# A minibinder for a pyridoxamine 5'-phosphate oxidase family protein

The target, a pyridoxamine 5'-phosphate oxidase family protein: MTTDELEAYGMERMDDEEIEQFLSMQSMGVLGLPTEDEPYLIPLSYGFDGGSQLYFVYLVGEESRKAELSERSQSASFLVYSAETAFHWRSVVLSGTLRELSEDERESVTDAQTPTWRPKLIEAAGETERTRFWEFSIEDATGIRHDAQPPGYPFYRRPDGDRSE

The starting binder: SGEEEIEEDEAELIEELIDFMRQDLMDPGAVEVLLRLARKLAEKFRNRPAARAVVLRQIAIIERYRDEYRRR

Structure prediction before any mutation:
């Protein structure tokens, strides 16, 4: 099997519609914030309205590193990834900017822009003082997908131990 | 058979709590707010024993993490 045959069965760059569909079908990703040393990585559920923005809800105690870094950072990265097998997966990396929403804006977002994503638990609990809504504006998106096994590749692989017979 | 079933709207709230736990259980700066959310949900389900039992199990997990962070 050649490299060209593997590409024909496998890895392709996603176009904008495929990225939009993938973001709409998933619900969680990883936010990367720059620091002086290691990147700070935050798993986050997100809202997406099919446009150019994602929305996050931060739970903020008396101190919050993610809120502090989000306030200081001009840019951030967001990864959404789904992996089922070696030959069936998607990976989308976004870059963009973060902004905290005002109270007026947060009410508009939960009703108008993300009708399938509302943090109903926040509303049911009445917890507004320690929740903050953040907007991630997408400036660049790159996606790669893999959709099929190559011909002749086994569907199931078992670890082989010692040979006996 | 006589056992209460979890309703769809209850399941949605429980699943949202689980989503917040995936997001915030490992975050010392968020765990107290997470615990408060879970406790309010348990109170909302005070007359719904099956749904409440699921939430109380999550509260026990959250309390363990909160207690570990407080030791520091």
């Amino acid at each position: 099997m050649t490299t060209d045959e593997l590409e024909a069965y496998g890895m392709e760059r996603m176009d904008d519609e495929e990225i939009e569909q993938f973001l709409s079908m998933q619900s969680m990703g990883v936010l990367g914030l720059p620091t002086e040393d290691e990147p700070y990585l935050i798993p986050l559920s997100y809202g997406f309205d099919g446009g150019s923005q994602l929305y996050f809800v931060y739970l903020v105690g008396e101190e919050s590193r993610k809120a502090e870094l989000s306030e200081r950072s001009q840019s951030a990265s967001f990864l959404v990834y789904s992996a089922e097998t070696a030959f069936h997966w998607r990976s989308v990396v976004l870059s963009g900017t973060l902004r905290e929403l005002s109270e007026d804006e947060r009410e508009s977002v939960t009703d108008a822009q993300t009708p399938t994503w509302r943090p109903k638990l926040i509303e049911a609990a009445g917890e507004t003082e320690r929740t903050r809504f953040w907007e991630f504006s997408i400036e660049d998106a790159t996606g790669i997908r893999h959709d099929a096994q190559p011909p002749g590749y086994p569907f199931y692989r078992r670890p082989d131990g010692d040979r006996s017979e | 058979s006589g056992e209460e079933e979890i309703e769809e709207d209850e399941a949605e709230l429980i699943e949202e709590l689980i989503d917040f736990m995936r997001q915030d259980l490992m975050d010392p700066g968020a765990v107290e707010v997470l615990l408060r959310l879970a406790r309010k949900l348990a109170e909302k389900f005070r007359n719904r024993p099956a749904a409440r039992a699921v939430v109380l199990r999550q509260i026990a997990i959250i309390e363990r993490y909160r207690d570990e962070y407080r030791r520091r």

All structures and binding changes described here were predicted by computation, and none was observed experimentally.

## The contacts around target Leu59 and Leu121

The first round gave the binder isoleucine in place of Arg22, which lay against target Met28, and arginine in place of Ala30, which rested on target Leu59. The variant ranked far worse than the starting design, which remained the reference. Ile22 added target Pro43, and Arg30 hydrogen-bonded to the target's Gly61–Ser64 loop, but binder Gln23 lost its bond to the target Ser45 backbone. Fitting in the long arginine may have shifted the binder.

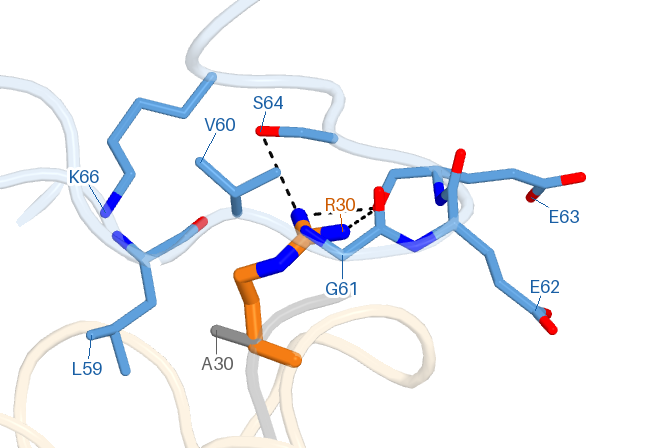
Arginine in place of Ala30 near target Leu59, Gly61 and Ser64, with the old side chain gray, the new one orange and the target blue. In every panel, a dashed line is a polar contact in that particular model; the description keeps to bonds found in a majority of the models.

Next came alanine in place of Glu16, valine in place of Leu17 and arginine in place of Lys40. Glu16 had hydrogen-bonded to the backbone of target Lys120 and Leu121, Leu17 had touched Leu121, and Lys40 had paired with target Glu127. This ranked far worse. Arg40 kept the salt bridge, but Ala16 could not make the hydrogen bonds and Val17 fell short of the target, probably loosening the first helix's hold.

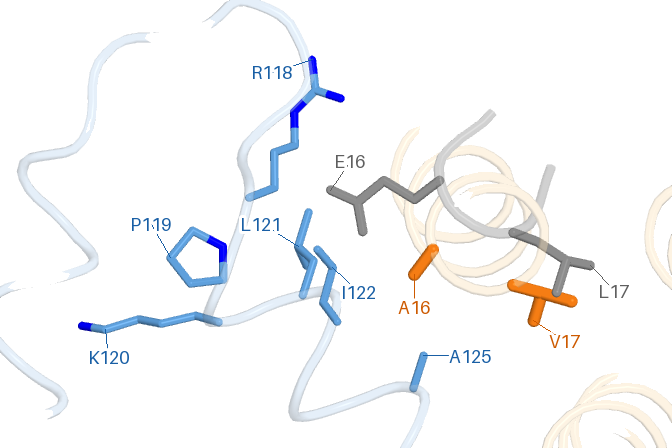
Alanine in place of Glu16 and valine in place of Leu17, beside target Lys120 and Leu121.

Round three tried leucine in place of Glu12, methionine in place of Leu17 and tryptophan in place of Phe20. On the target, Glu12 had paired with Lys120, Leu17 had met Leu121, and Phe20 had nestled among Val57, Leu59, Leu121 and Ile122. The design ranked worse. Leu12 made no lasting contact, and Met17 kept Leu121 while Trp20 lost it, suggesting that the larger ring fitted this hydrophobic patch less well.

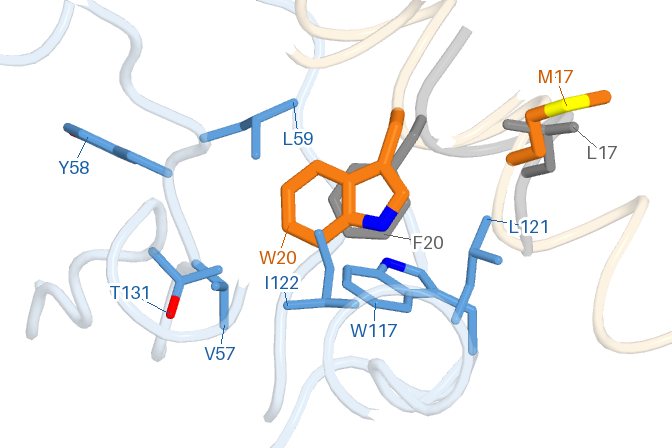
Tryptophan in place of Phe20 and methionine in place of Leu17, near target Val57, Leu59, Leu121 and Ile122.

The fourth round put asparagine in place of Asp24, which touched target Leu59 and paired with Lys66, and aspartate in place of Arg36, which paired with target Glu127 but sat near Arg130. The pair ranked better and became the reference. Asn24 held Lys66 through a hydrogen bond, and Asp36 formed a salt bridge with Arg130. Turning repulsion into attraction is a plausible explanation, though neither swap was tested alone.

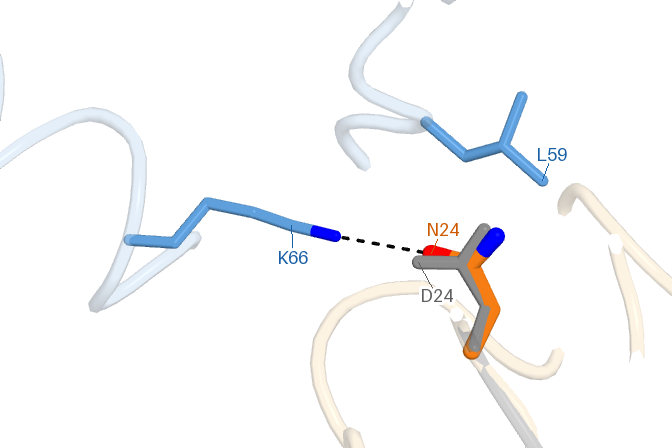
Asparagine in place of Asp24, with target Leu59 and Lys66.

Valine in place of Arg22, by target Met28, was then combined with tyrosine in place of Leu37, which touched target Leu59, Ile122 and Glu127. The result ranked far worse. Val22 kept Met28, while Tyr37 left Leu59 and Ile122 and hydrogen-bonded to Glu127, whose salt bridge with binder Lys40 disappeared. The ring may have been too bulky for the leucine's space.

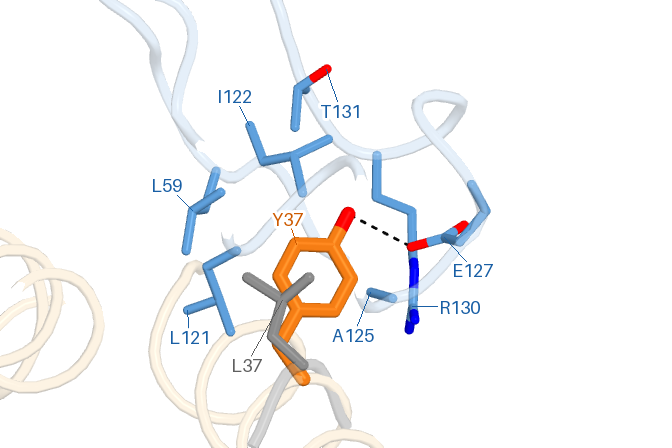
Tyrosine in place of Leu37, among target Leu59, Ile122, Glu127 and Thr131.

Round six brought isoleucine in place of Asp19, a hydrogen-bond partner of target Ser45, and serine in place of Ala30, on target Leu59. It ranked far worse than the reference. Ser30 bonded to target Lys66 and the Leu59 backbone, but Ile19 only grazed Ser45. Perhaps the new bonds could not repay the lost one and the cost of burying a hydroxyl.

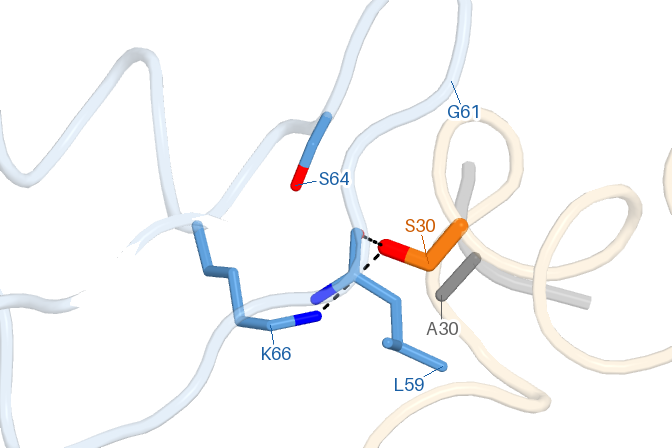
Serine in place of Ala30, near target Leu59 and Lys66.

## Target Arg118 to Ala124 and the adjoining strands

The seventh round used methionine in place of Leu13, tyrosine in place of Glu16 and valine in place of Leu17. All three original residues had touched target Leu121, with Leu13 also covering Lys120 and Ala124, and Glu16 bonding to the backbone. These swaps ranked far worse. Met13 retained only Leu121, Tyr16 bonded to the target Arg118 backbone instead, and Val17 lost contact. Binder Phe20 also left Leu121, so the packing there seemed to have come undone.

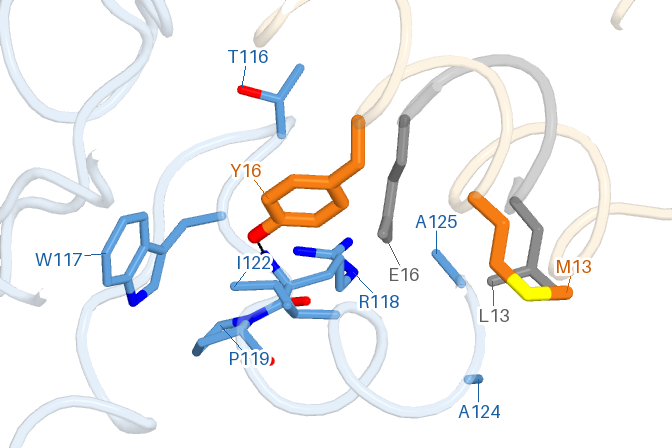
Tyrosine in place of Glu16 and methionine in place of Leu13, near target Arg118, Ile122 and Ala124.

Threonine in place of Glu16, the partner of the target's Lys120–Leu121 backbone, came with tyrosine in place of Leu34, on target Leu59. Together they ranked far worse. Thr16 still touched Leu121 but appeared too short for the hydrogen bonds. Tyr34 stayed on Leu59, although binder Leu37 lost its contact there.

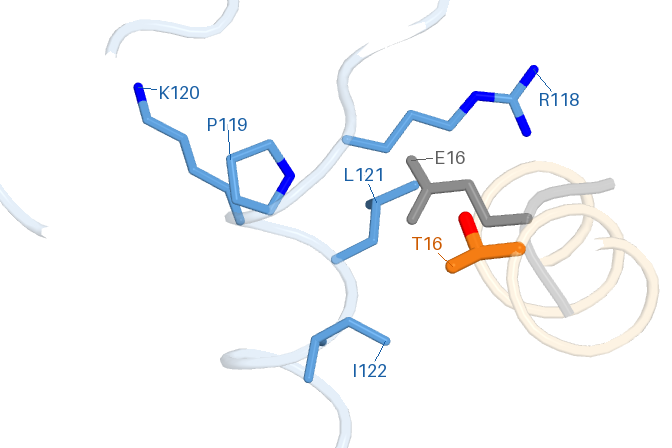
Threonine in place of Glu16, beside target Lys120 and Leu121.

Round nine placed aspartate in place of Glu16 and phenylalanine in place of Leu17, both at target Leu121, plus glutamate in place of Asp36, the partner of target Arg130. The variant ranked far worse. Phe17 kept its contact, and Glu36 kept the salt bridge but approached the negative Glu127 of the target. Asp16 hardly reached Leu121 and made no backbone bonds, suggesting that charge without glutamate's length was insufficient.

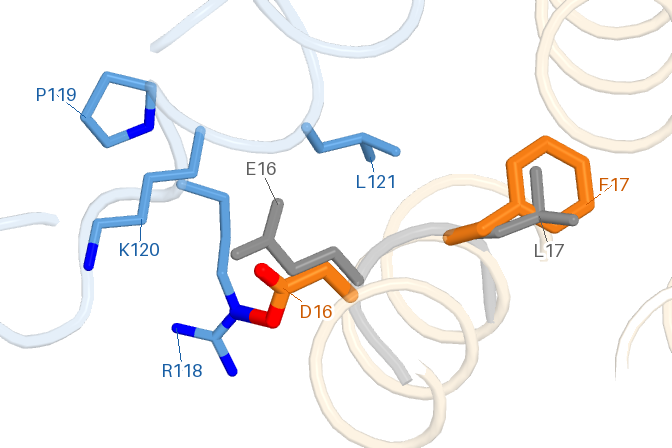
Aspartate in place of Glu16 and phenylalanine in place of Leu17, near target Lys120 and Leu121.

The tenth round combined leucine in place of Glu12, tyrosine in place of Phe20 and methionine in place of Gln23. Glu12 had paired with target Lys120, Phe20 had filled the hydrophobic patch, and Gln23 had lain on target Leu44 and Ser45, bonding to the latter's backbone. This ranked worse. Leu12 had no steady partner, Tyr20 lost Val57 and Leu121, and Met23 packed without the hydrogen bond. A hydroxyl probably suited the patch poorly, though any of these losses could have contributed.

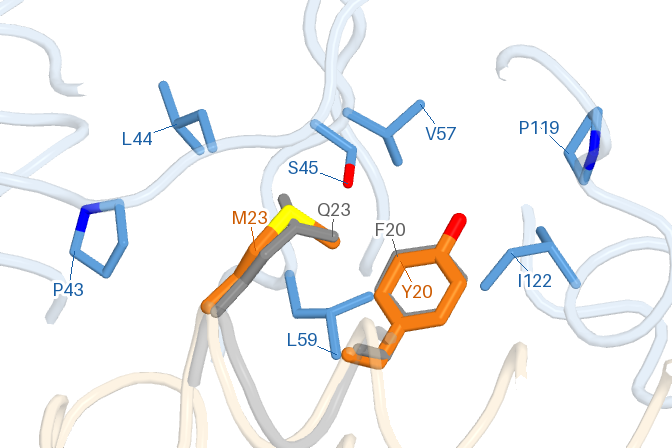
Methionine in place of Gln23 and tyrosine in place of Phe20, with target Leu44, Ser45, Val57 and Leu59.

Leucine in place of Phe20 and alanine in place of Leu37 followed, changing two residues that both touched target Leu59 and Ile122. The design ranked worse. Leu20 no longer reached Val57 or Leu59, and Ala37 merely brushed the target, so the smaller side chains likely left the patch underfilled.

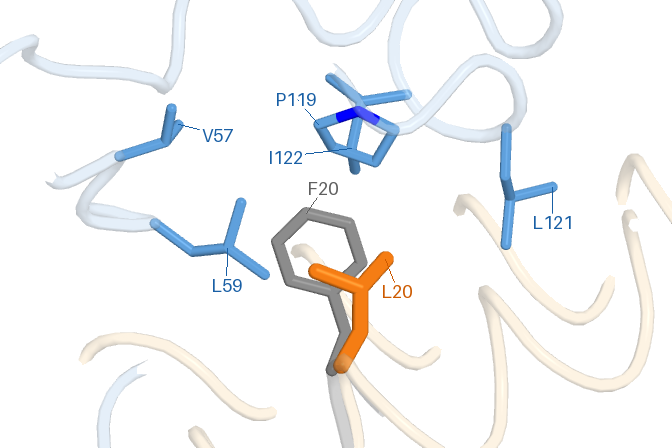
Leucine in place of Phe20, among target Val57, Leu59, Leu121 and Ile122.

Round twelve paired aspartate in place of Glu16, at the target's Lys120–Leu121 backbone, with phenylalanine in place of Asp27, which formed a salt bridge with target Lys66. It ranked far worse. The binder could not be placed reliably, so no new contacts could be read. Disturbing two separate polar anchors may have been responsible.

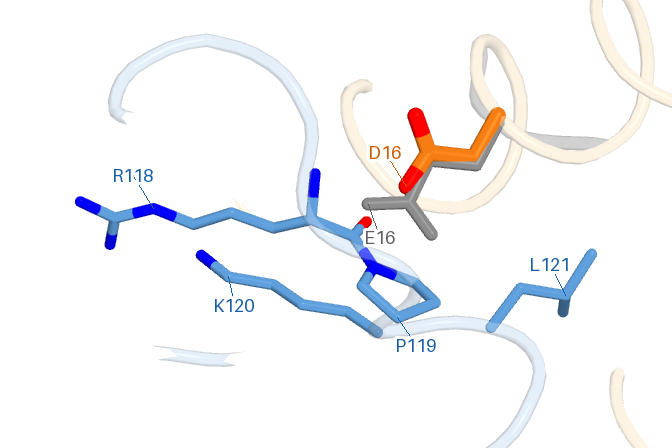
Aspartate in place of Glu16 near target Lys120 and Leu121, with the variant laid onto the earlier design's pose.

## The target's Met28–Ser45 face and the loops at Gly61 and Glu127

The thirteenth round introduced glutamate in place of Ile18, phenylalanine in place of Arg22 and aspartate in place of Gly29. Ile18 had no steady partner, Arg22 lay on target Met28, and Gly29 made a backbone hydrogen bond with target Gly61. The combination ranked better and was carried forward as the reference. Glu18 stayed clear of the target, Phe22 spread over Met28, Pro43 and Leu44, and Asp29 bonded to the backbone of Gly61, Glu62 and Glu63. Both new sets of contacts plausibly helped: a flat ring covers hydrophobic surface well, and a carboxylate can accept bonds from a loop's amides even beside acidic side chains.

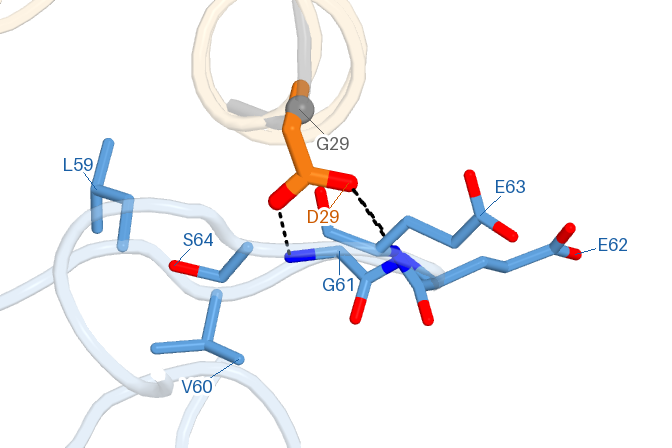
Aspartate in place of Gly29, against target Gly61, Glu62, Glu63 and Ser64.

Then came aspartate in place of Glu12, the partner of target Lys120, and isoleucine in place of Leu37, which in this reference touched target Leu121, Ile122 and Glu127. Ranking better, this variant became the reference. Asp12 had no steady contact, so that salt bridge was evidently dispensable. Ile37 gave up Ile122 but added Leu59 and Ala125, and its branched shape may have fitted more snugly.

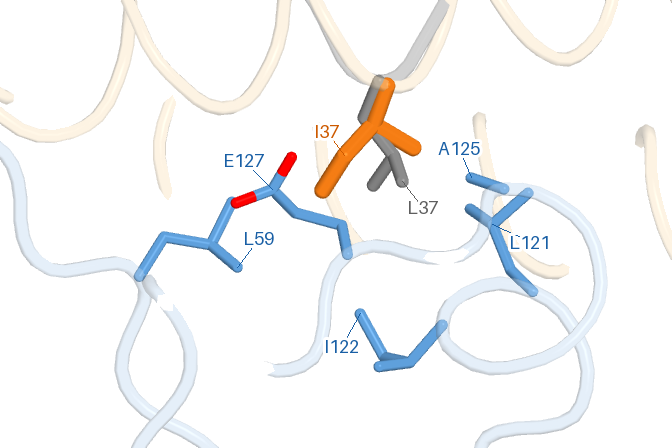
Isoleucine in place of Leu37, among target Leu59, Leu121, Ala125 and Glu127.

Round fifteen tried glutamine in place of Phe22, on target Met28 and Pro43, and arginine in place of Lys40, on target Ala125 and Glu127. It ranked far worse. Arg40 kept the salt bridge and added bonds to the backbone of target Ala125 and Gly126, but Gln22 lost contact. The missing ring probably outweighed those gains.

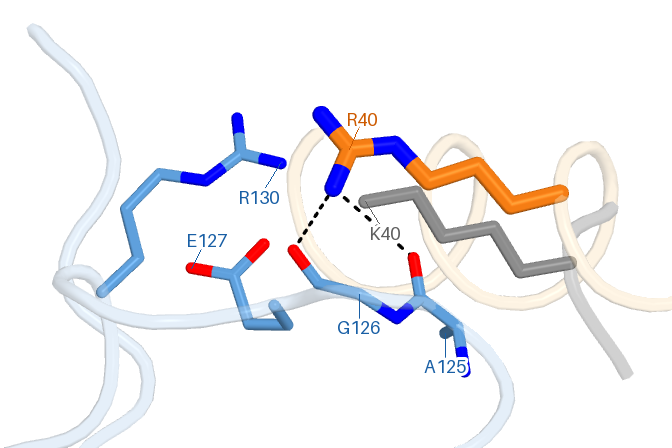
Arginine in place of Lys40, near target Ala125, Gly126, Glu127 and Arg130.

The sixteenth round had alanine in place of Phe22, aspartate in place of Gln23 and tyrosine in place of Lys44. Their target partners had been, respectively, Met28 and Pro43, Leu44 and Ser45, and Ala124. The outcome was a design that ranked far worse. Tyr44 stayed on Ala124, but Ala22 made no steady contact and Asp23 kept only a hydrogen bond to Ser45. Lost packing on this face was a likely cause.

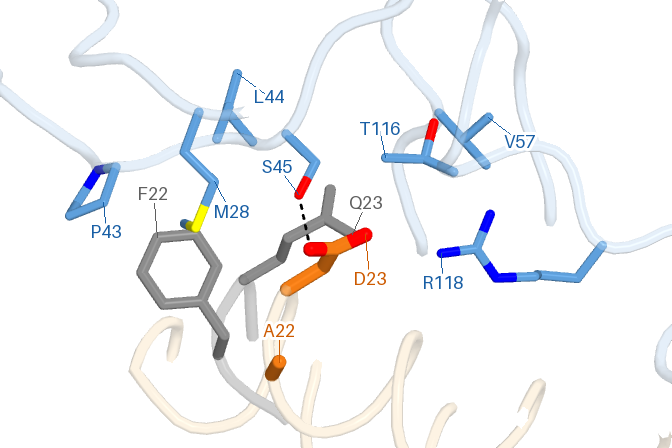
Aspartate in place of Gln23 and alanine in place of Phe22, near target Met28, Pro43, Leu44 and Ser45.

Aspartate in place of Gln23 returned alongside alanine in place of Asp19, changing two residues that hydrogen-bonded to target Ser45. This ranked worse. With Phe22 present, Asp23 packed on target Leu44 and Ser45 and kept the backbone bond, while Ala19 only skimmed the surface. The loss of Asp19's bond may have mattered, as may the charge added at position 23.

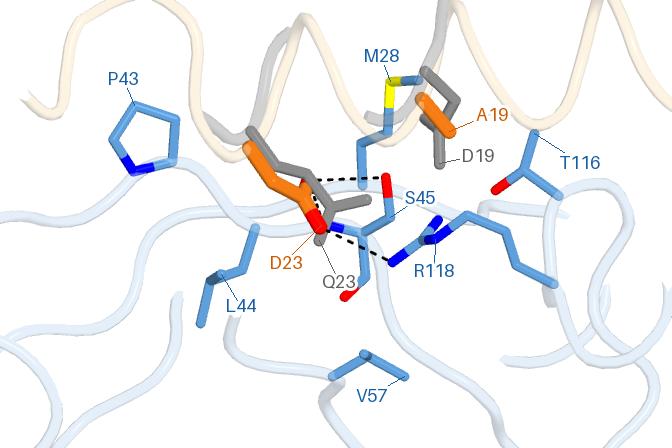
Aspartate in place of Gln23 and alanine in place of Asp19, with target Met28, Leu44 and Ser45.

Round eighteen put aspartate in place of Glu16, aspartate in place of Phe20 and glycine in place of Asp29. These had held the target's Lys120–Leu121 backbone, hydrophobic patch and Gly61 loop, respectively. The variant ranked worse. Asp16 turned to pair with target Arg118, Asp20 scarcely met Leu121, and Gly29 kept only a backbone bond to Gly61. All three sites seemed weakened, and the contacts did not explain why the drop was not larger.

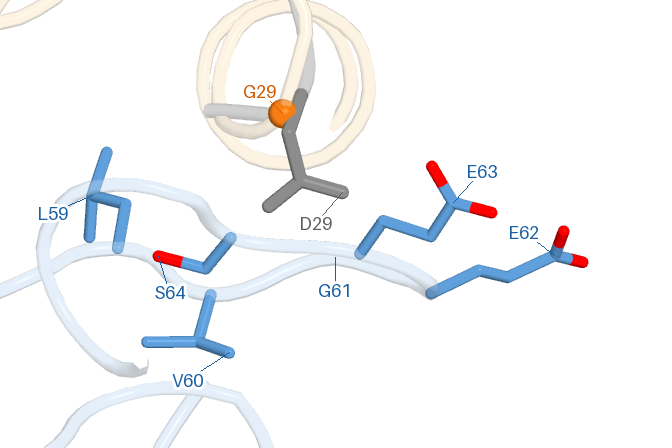
Glycine in place of Asp29, beside target Gly61, Glu62 and Glu63.

## The whole interface

The best design came from round fourteen. It carried Asp12, Glu18, Phe22, Asn24, Asp29, Asp36 and Ile37, had a confidently predicted interface, and ranked far better than the start.

Its sequence: SGEEEIEEDEADLIEELEDFMFQNLMDPDAVEVLLDIARKLAEKFRNRPAARAVVLRQIAIIERYRDEYRRR

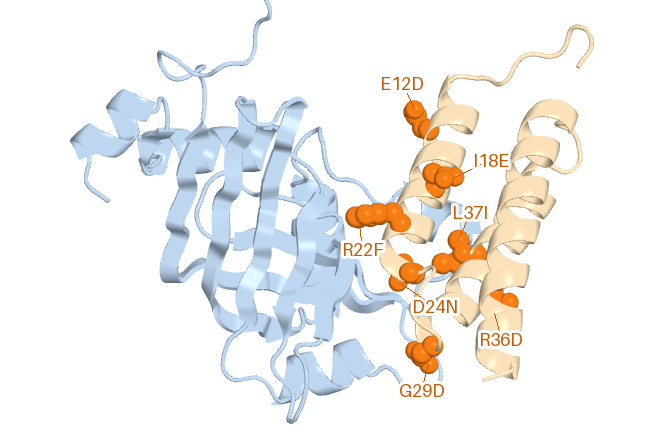
The final complex, with the target pale blue, the binder pale orange and the side chains that differ from the start as orange spheres.

Because swaps always came in groups, each preference is an inference. The predictions favored hydrophobic cover over target Val57, Leu59, Leu121 and Ile122, centered on binder Phe20 and Ile37 and supported by Leu13, Leu17, Ala30 and Leu34. They also favored an aromatic ring at binder position 22, over target Met28 and Pro43.

Around that core, the favored polar groups were those able to reach the target's backbone: binder Glu16 at Lys120 and Leu121, Gln23 at Ser45, and Asp29 at the Gly61 loop. Binder Asp19 added a bond to Ser45. Complementary charges lined the rim, with binder Asp27, Asp36 and Lys40 facing target Lys66, Arg130 and Glu127, respectively.

The predictions argued against replacing Glu16 or Phe20, enlarging Ala30, or putting tyrosine or alanine at position 37, since every such variant ranked worse or far worse. New hydrogen bonds did not rescue designs that gave up packing or an established anchor.